Client: My target is the UPF0102 protein C8K30_101263 from Actinomycetota, or possibly one domain of it: MAKKDGVGRYGERVALRHVEARGWQVLDTNWRGKDGELDIVALDGDVLVVVEVKTRSSLGFGHPAEAVTPRKLARIKRLTGQWLTVFRERLAAARLREETASGSPVPVLPDVRTRFGAIRIDVVAVTLQEQGPAVVEHLEAVA

The starting design is a 65-residue minibinder: SKEEALLDVRGDRALAKFADSKKGLEIIDKVEKAVKAGDYKLAAKYFKEFKDFMDDLFYNGPSFD

Folding the sequences together gives this model.
């Protein structure tokens, strides 16, 4: 597993704010699966969106999409399936606890309830500047 | 309910498409057929088959090999 550095952690915070500003509902961040980590899992309406965050300083090179290889995409797909299984189990357990406590239902992610209509992978590329705000590029539906 | 089961089918179909899984799609087609026929016992059997297949695919599938 790769450790995050300070640049990466800041870039992920920028990406998270970007996703939230779009009105998406964030379900998880930095989720660890069998063989890696998902950066952001969110809902855009009834579409489950897995966001891969790429961060670089202004000294960096390369197109953001070039850093997401077919192998990386396949890994993200497997991690997404693993995440969904765990998420659905968490929802079922939370519902059972509320029913047993006979209390009011806790608002759970009703738009998700494992009933989305599509799944996609997006890339959010964050370029940190020496001065001024980070540059954010959002590449939708890379897979 | 029937409506709820069909929403589950929709989500599971999206998952099978996302995984590019022909076999996953074949199983979810059986689920949908059973749900539409009102055969919820058969639908539950196929929902479990789908879940078991997809869980194995995502944990042990050839994408890592």
């Amino acid at each position: 597993m790769a450790k995050k550095d300070g640049v990466g952690r800041y870039g992920e915070r920028v990406a998270l704010r970007h996703v939230e500003a779009r009105g998406w509902q964030v379900l998880d961040t930095n989720w660890r699966g069998k063989d890696g980590e998902l950066d952001i899992v969110a809902l855009d309406g009834d579409v489950l969106v897995v966001v891969e965050v790429k961060t670089r300083s202004s000294l960096g090179f390369g197109h953001p999409a070039e850093a997401v290889t077919p192998r990386k995409l396949a890994r993200i797909k497997r991690l997404t399936g693993q995440w969904l299984t765990v998420f659905r189990e968490r929802l079922a357990a939370a519902r059972l606890r509320e029913e047993t406590a006979s209390g009011s239902p806790v608002p759970v992610l009703p738009d998700v309830r494992t009933r989305f209509g599509a799944i996609r992978i997006d890339v959010v590329a964050v370029t940190l500047q020496e001065q001024g705000p980070a540059v954010v590029e959002h590449l939708e539906a890379v897979a | 309910s029937k409506e709820e089961a069909l929403l589950d089918v929709r989500g599971d179909r999206a998952l099978a498409k996302f995984a590019d899984s022909k076999k996953g799609l074949e199983i979810i087609d059986k689920v949908e057929k059973a749900v539409k026929a009102g055969d919820y016992k058969l639908a539950a059997k196929y929902f479990k088959e789908f879940k078991d297949f997809m869980d194995d695919l995502f944990y042990n599938g050839p994408s890592f090999d």

How does it sit?

Consultant: All structures and binding outcomes here are computed, not measured. On the binder's first helix, Leu7 and Asp8 meet target Arg115, while Arg10 and Asp12 form salt bridges with target Asp46 and Arg88, respectively. Binder Ala14, Leu15 and Phe18 cover a largely hydrophobic patch that includes target Leu84, Phe116, Ile119 and Ile121. The binder's third helix lies against the target helix carrying Arg78, Gly81, Gln82 and Thr85, and reaches target Lys34.

Client: Binder Gly61 sits in a loop without lasting target contact. Would binding be better or worse after G61D?

Consultant: Far worse, by prediction. The mutant has no reliable pose, so contacts cannot explain why. Glycine allows unusual backbone angles, which this loop may need.

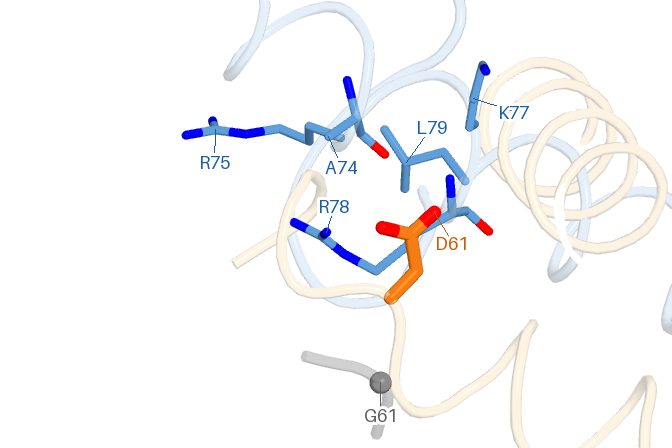
G61D laid onto the earlier pose near target Lys77 and Arg78, with the old side chain gray, the new one orange and target residues blue. Only one of the repeated predictions is pictured each time, with dashes for its possible hydrogen bonds; the description keeps to bonds found in a majority of the models.

Client: Binder Phe18 rests against target Lys77, Thr80, Ile119 and Ile121. What would you anticipate from F18V?

Consultant: A steep predicted decline. Valine keeps only target Ile119, which binder Ala14 now touches too. It is probably too short to span the surface the ring covers.

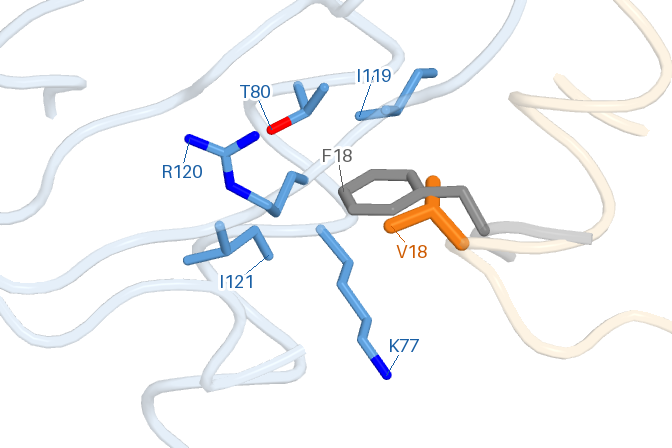
F18V beside target Lys77, Thr80, Ile119 and Ile121.

Client: Does F18D, replacing that same ring, hold the target more tightly?

Consultant: Seemingly not; its modelled grip loosens greatly, and no trustworthy pose emerges. Burying a small, charged group against isoleucines is likely costly.

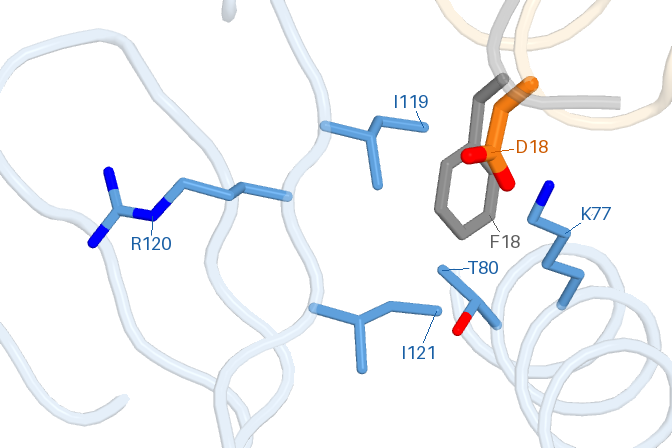
F18D with target Lys77, Ile119 and Ile121.

Client: Binder Tyr59 leans on target Gln82, and its backbone hydrogen-bonds to target Lys34. True or false: Y59F with the loop change G61D would boost affinity.

Consultant: False; predicted affinity falls sharply, and the binder's placement is uncertain. G61D does comparable harm alone, so this says little about Y59F.

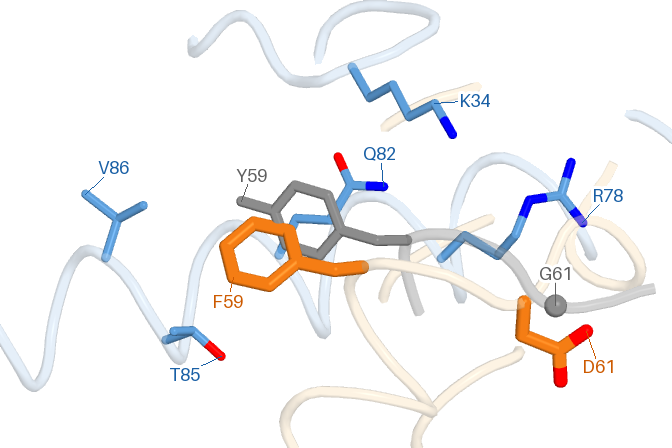
Y59F and G61D laid onto the earlier pose, near target Lys34, Arg78 and Gln82.

Client: Binder Lys51, on the third helix, grazes target Thr85 and Glu89. Should we expect improvement from K51Y plus F18Y, at the ring facing the target's isoleucines?

Consultant: No, expect a decline. Binder Tyr18 keeps the ring's contacts and adds a hydrogen bond to target Thr80, while Tyr51 only brushes target Arg88. These contacts don't explain the loss, and neither change can be singled out.

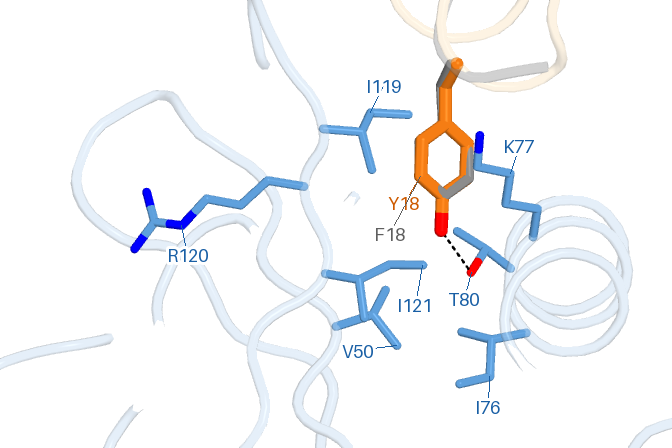
F18Y among target Lys77, Thr80, Ile119 and Ile121.

Client: Binder Gly11 hardly reaches target Phe116, and Asp12 pairs with target Arg88. Are G11D and D12P tolerated together?

Consultant: No, predicted affinity is lost. Binder Asp11 takes over the Arg88 salt bridge, contacts target Arg115 and Phe116, and hydrogen-bonds to the latter's backbone. Binder Pro12 has no stable partner. Proline may disrupt the helix, though its effect isn't isolated.

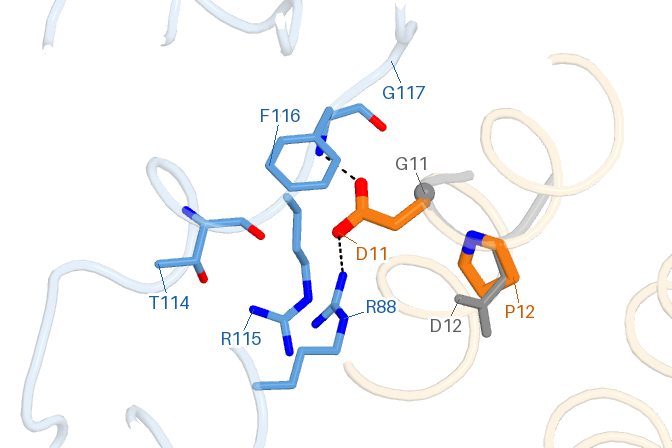
G11D and D12P near target Arg88, Arg115 and Phe116.

Client: Binder Leu15 nestles against target Leu84 and Ile119, while loop residue Asp20 has no regular partner. Better or worse after L15Y and D20E?

Consultant: Worse, the prediction suggests. Binder Tyr15 keeps both partners and adds target Gly81, and Glu20 forms a salt bridge with target Lys77. The bulkier ring may fit poorly, but the contacts don't settle it.

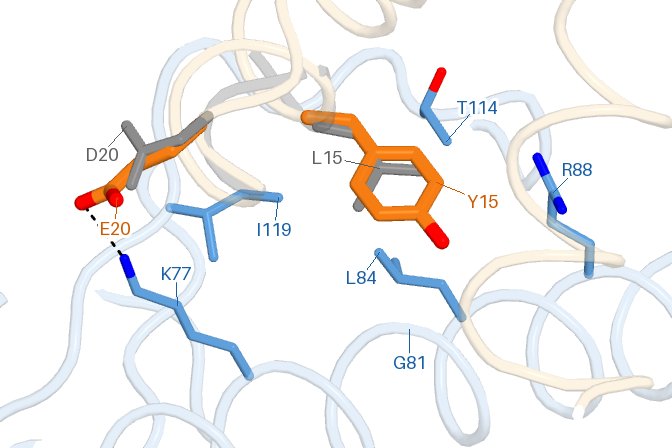
L15Y and D20E with target Lys77, Gly81, Leu84 and Ile119.

Client: In the binder's tail, Ser63 and Phe64 both skim target Arg78. What would you anticipate from S63E with F64Q?

Consultant: A predicted improvement, making this the current lead. Binder Glu63 lies against target Arg78, though near the like-charged target Asp35, and Gln64 makes no lasting contact. Binder Ala14 also gains target Gly117. An acid may suit the arginine, or a polar residue may suit the tail better than phenylalanine.

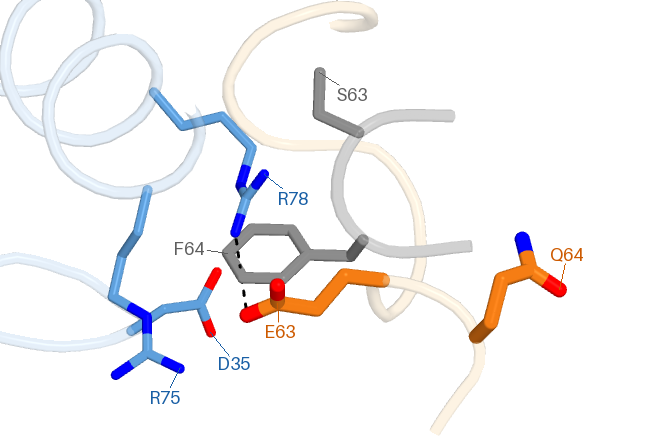
S63E and F64Q near target Asp35 and Arg78, with the old binder laid onto the new pose.

Client: Binder Arg10 pairs with target Asp46 and lies over Gly117. Does the R10T mutant hold on more tightly?

Consultant: Seemingly not; its computed grip is far looser. Threonine only grazes target Phe116 and Gly117, and the pose shifts. Binder Leu7 and Asp8 lose target Arg115, and Ala14 loses Gly117. A side chain with more reach probably steadies this end of the helix.

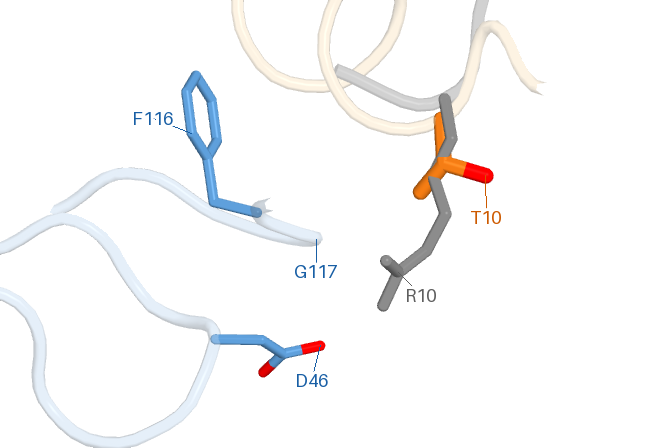
R10T beside target Asp46, Phe116 and Gly117.

Client: Binder Leu15 touches target Leu84 and Ile119, and Glu63 touches target Arg78. True or false: L15G with E63R would raise affinity.

Consultant: False; expected affinity drops a long way. Binder Gly15 scarcely reaches the leucine's partners, and Arg63 finds no steady contact. Binder Phe58 loses target Arg78, although Asp8 and Tyr59 gain contacts with target Arg95 and Lys34, respectively. Lost hydrophobic packing, a floppier helix and charge repulsion could all contribute.

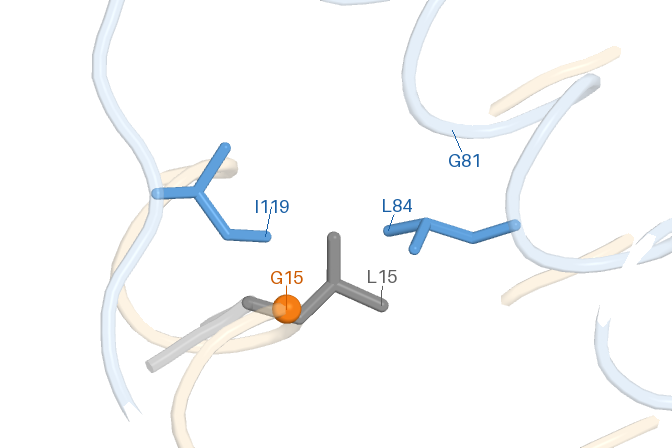
L15G opposite target Gly81, Leu84 and Ile119.

Client: If we introduced Y59F alone, where tyrosine meets target Lys34 and Gln82, should we expect improvement?

Consultant: Yes, improvement is expected, and it joins the current lead. Binder Phe59 keeps those contacts and also settles against target Thr85. Losing the hydroxyl probably lets the ring sit more snugly on the target helix. Its earlier pairing with G61D may have hidden this benefit.

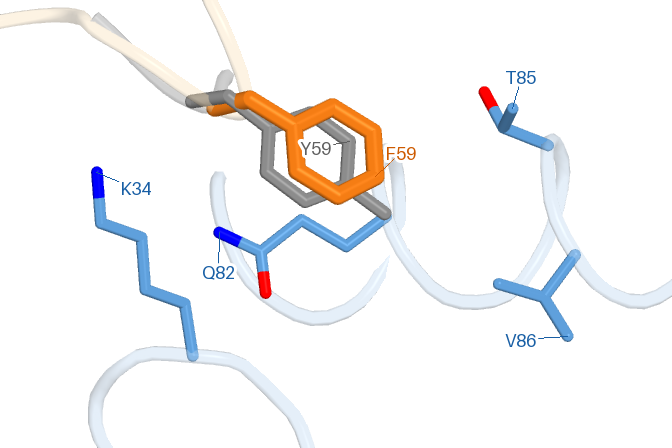
Y59F with target Lys34, Gln82 and Thr85.

Client: Binder Phe58 lies against target Arg78 and Gly81, and Leu15 against target Leu84 and Ile119. Are L15Q and F58D tolerated?

Consultant: No, much of the predicted affinity goes. Binder Gln15 keeps target Leu84 and hydrogen-bonds to Arg88, but loses Ile119. Binder Asp58 keeps target Gly81 and a backbone hydrogen bond to Gln82, but loses Arg78. Both changes remove hydrophobic surface, so either could be responsible.

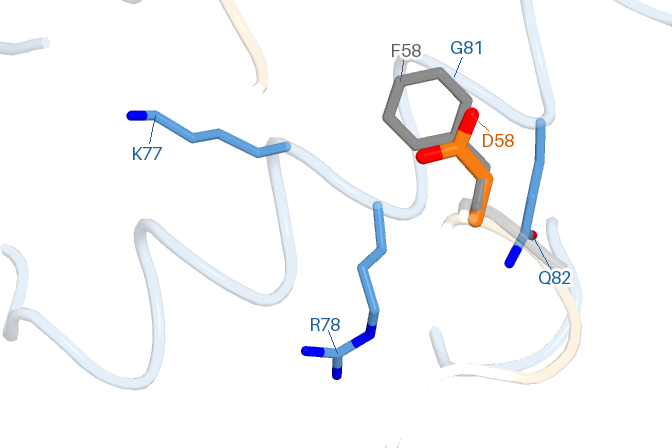
F58D near target Arg78, Gly81 and Gln82.

Client: Binder Gly11 still only brushes target Phe116. Would binding be better or worse after G11E?

Consultant: Better, by prediction, so this becomes the current lead. Binder Glu11 forms salt bridges with target Arg88 and Arg115 and lies along Arg115 and Phe116. It seems to fill a gap while putting negative charge between the arginines.

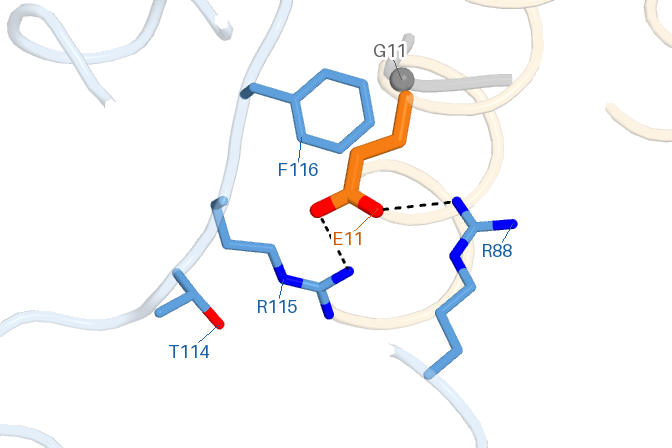
G11E with target Arg88, Arg115 and Phe116.

Client: What would you anticipate from E11D at that site, together with F59Y at the ring touching target Gln82 and Thr85?

Consultant: A predicted decline. Binder Asp11 keeps target Arg115 and Phe116 and hydrogen-bonds to the latter's backbone, but misses Arg88. Binder Tyr59 has a backbone hydrogen bond to target Lys34 but loses Thr85. The shorter acid and the restored hydrogen-bonding ring may both carry a cost.

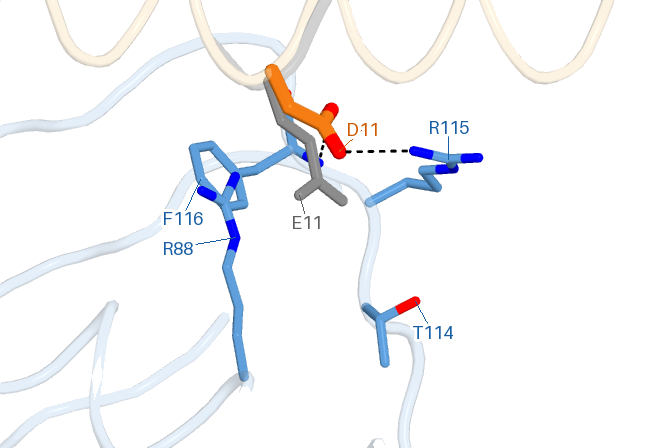
E11D beside target Arg88, Arg115 and Phe116.

Client: Binder Leu7 rests on target Arg115. Does the L7D mutant hold on more tightly?

Consultant: Seemingly not; its modelled grip stays similar, and the current lead stands. Aspartate only skims that arginine, forming no salt bridge. The leucine's packing probably contributes little.

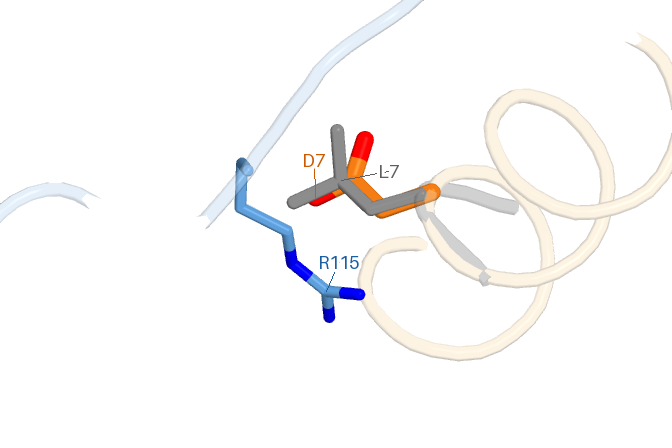
L7D next to target Arg115.

Client: True or false: E11K, replacing the binder glutamate that bridges target Arg88 and Arg115, would boost affinity.

Consultant: False; computed affinity plunges. Lysine still touches target Phe116, but both salt bridges vanish and its positive charge sits near Arg88, which likely repels it. Binder Phe18 also loses a contact with target Arg120.

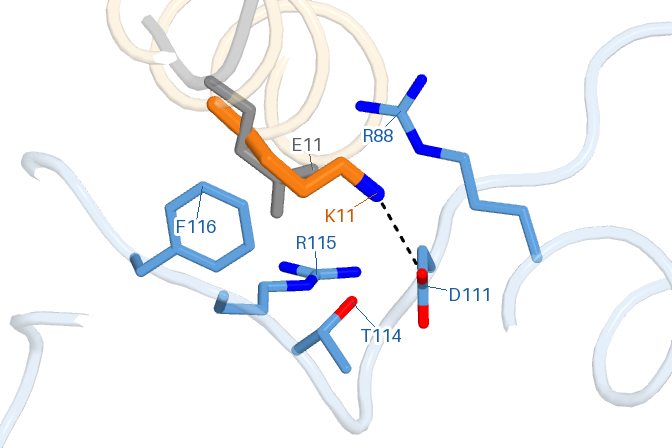
E11K among target Arg88, Arg115 and Phe116.

Client: Binder Arg10 engages target Asp46 and Gly117, while loop residue Pro62 grazes target Arg78. Should we expect improvement from R10H with P62E?

Consultant: No, expect no meaningful difference, so neither is kept. Binder His10 stays on target Gly117 without the Asp46 salt bridge, and Glu62 gains one with target Arg78. These may offset each other, or covering Gly117, which threonine hardly manages, may be what matters.

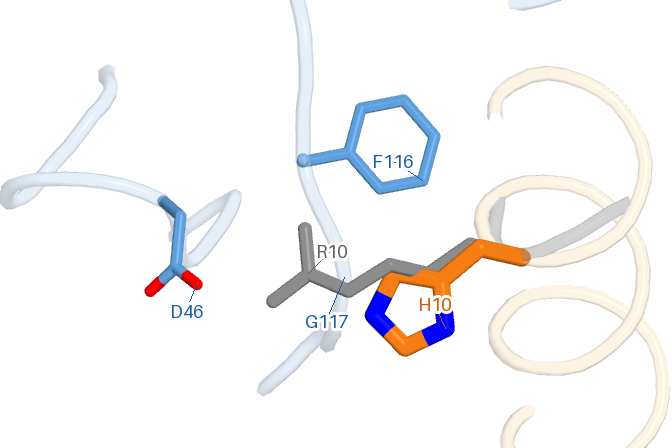
R10H with target Asp46, Phe116 and Gly117.

Client: Is E11M tolerated, where binder Glu11 pairs with target Arg88 and Arg115?

Consultant: No, predicted affinity falls. Methionine still lies against target Arg115 and Phe116 but cannot form salt bridges. Filling the space seems insufficient without the negative charge, though the penalty is smaller than with lysine.

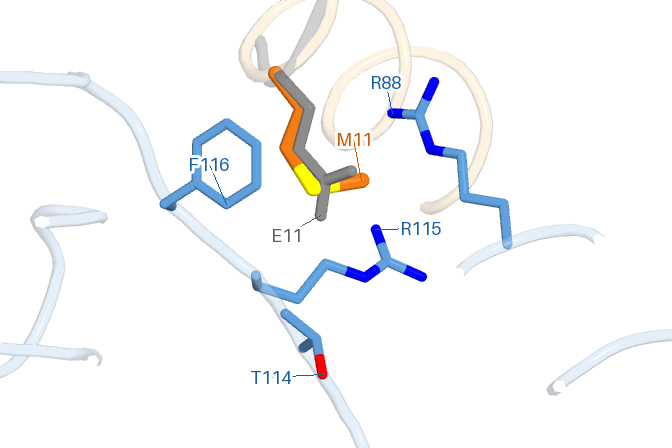
E11M near target Arg88, Arg115 and Phe116.

Client: In the current lead, binder Glu63 no longer has a persistent target contact. Better or worse after E63S?

Consultant: Neither; predicted binding is similar, and glutamate stays. Serine has no regular partner either. The acid appears dispensable here, which hints that F64Q matters in the earlier paired gain without proving it.

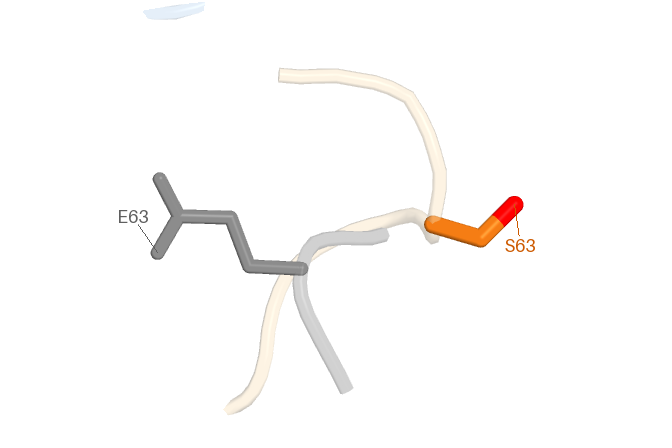
E63S with the old binder laid onto the new pose and no target residue near enough to draw.

Client: Which design comes out best overall?

Consultant: The current lead, carrying G11E, Y59F, S63E and F64Q. It is predicted to bind far better than the start, with a confidently modelled interface: SKEEALLDVREDRALAKFADSKKGLEIIDKVEKAVKAGDYKLAAKYFKEFKDFMDDLFFNGPEQD

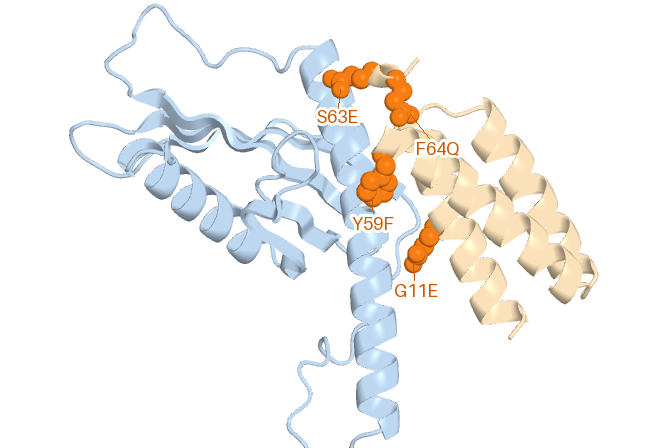
The final complex, with the target pale blue, the binder pale orange and side chains that differ from the start as orange spheres.

Client: So what does this target want from a binder?

Consultant: The predictions favor a first helix that combines acidic and hydrophobic surfaces. Binder Glu11 reaches both target Arg88 and Arg115, supported by binder Glu4, Asp8 and Asp12. Binder Ala14, Leu15 and Phe18 cover the patch around target Leu84, Phe116, Ile119 and Ile121, and position 10 seems to need enough reach to cover target Gly117. On the third helix, they favor Phe58 against target Gly81, and phenylalanine over tyrosine at 59, against target Gln82 and Thr85. Binder positions 7 and 63 look more forgiving.

They argue against a neutral or positive residue at binder position 11, a small or acidic one at 18, threonine at 10 and aspartate in place of Gly61. Proline at 12 and replacing Leu15 or Phe58 also look risky, though that evidence comes only from paired changes.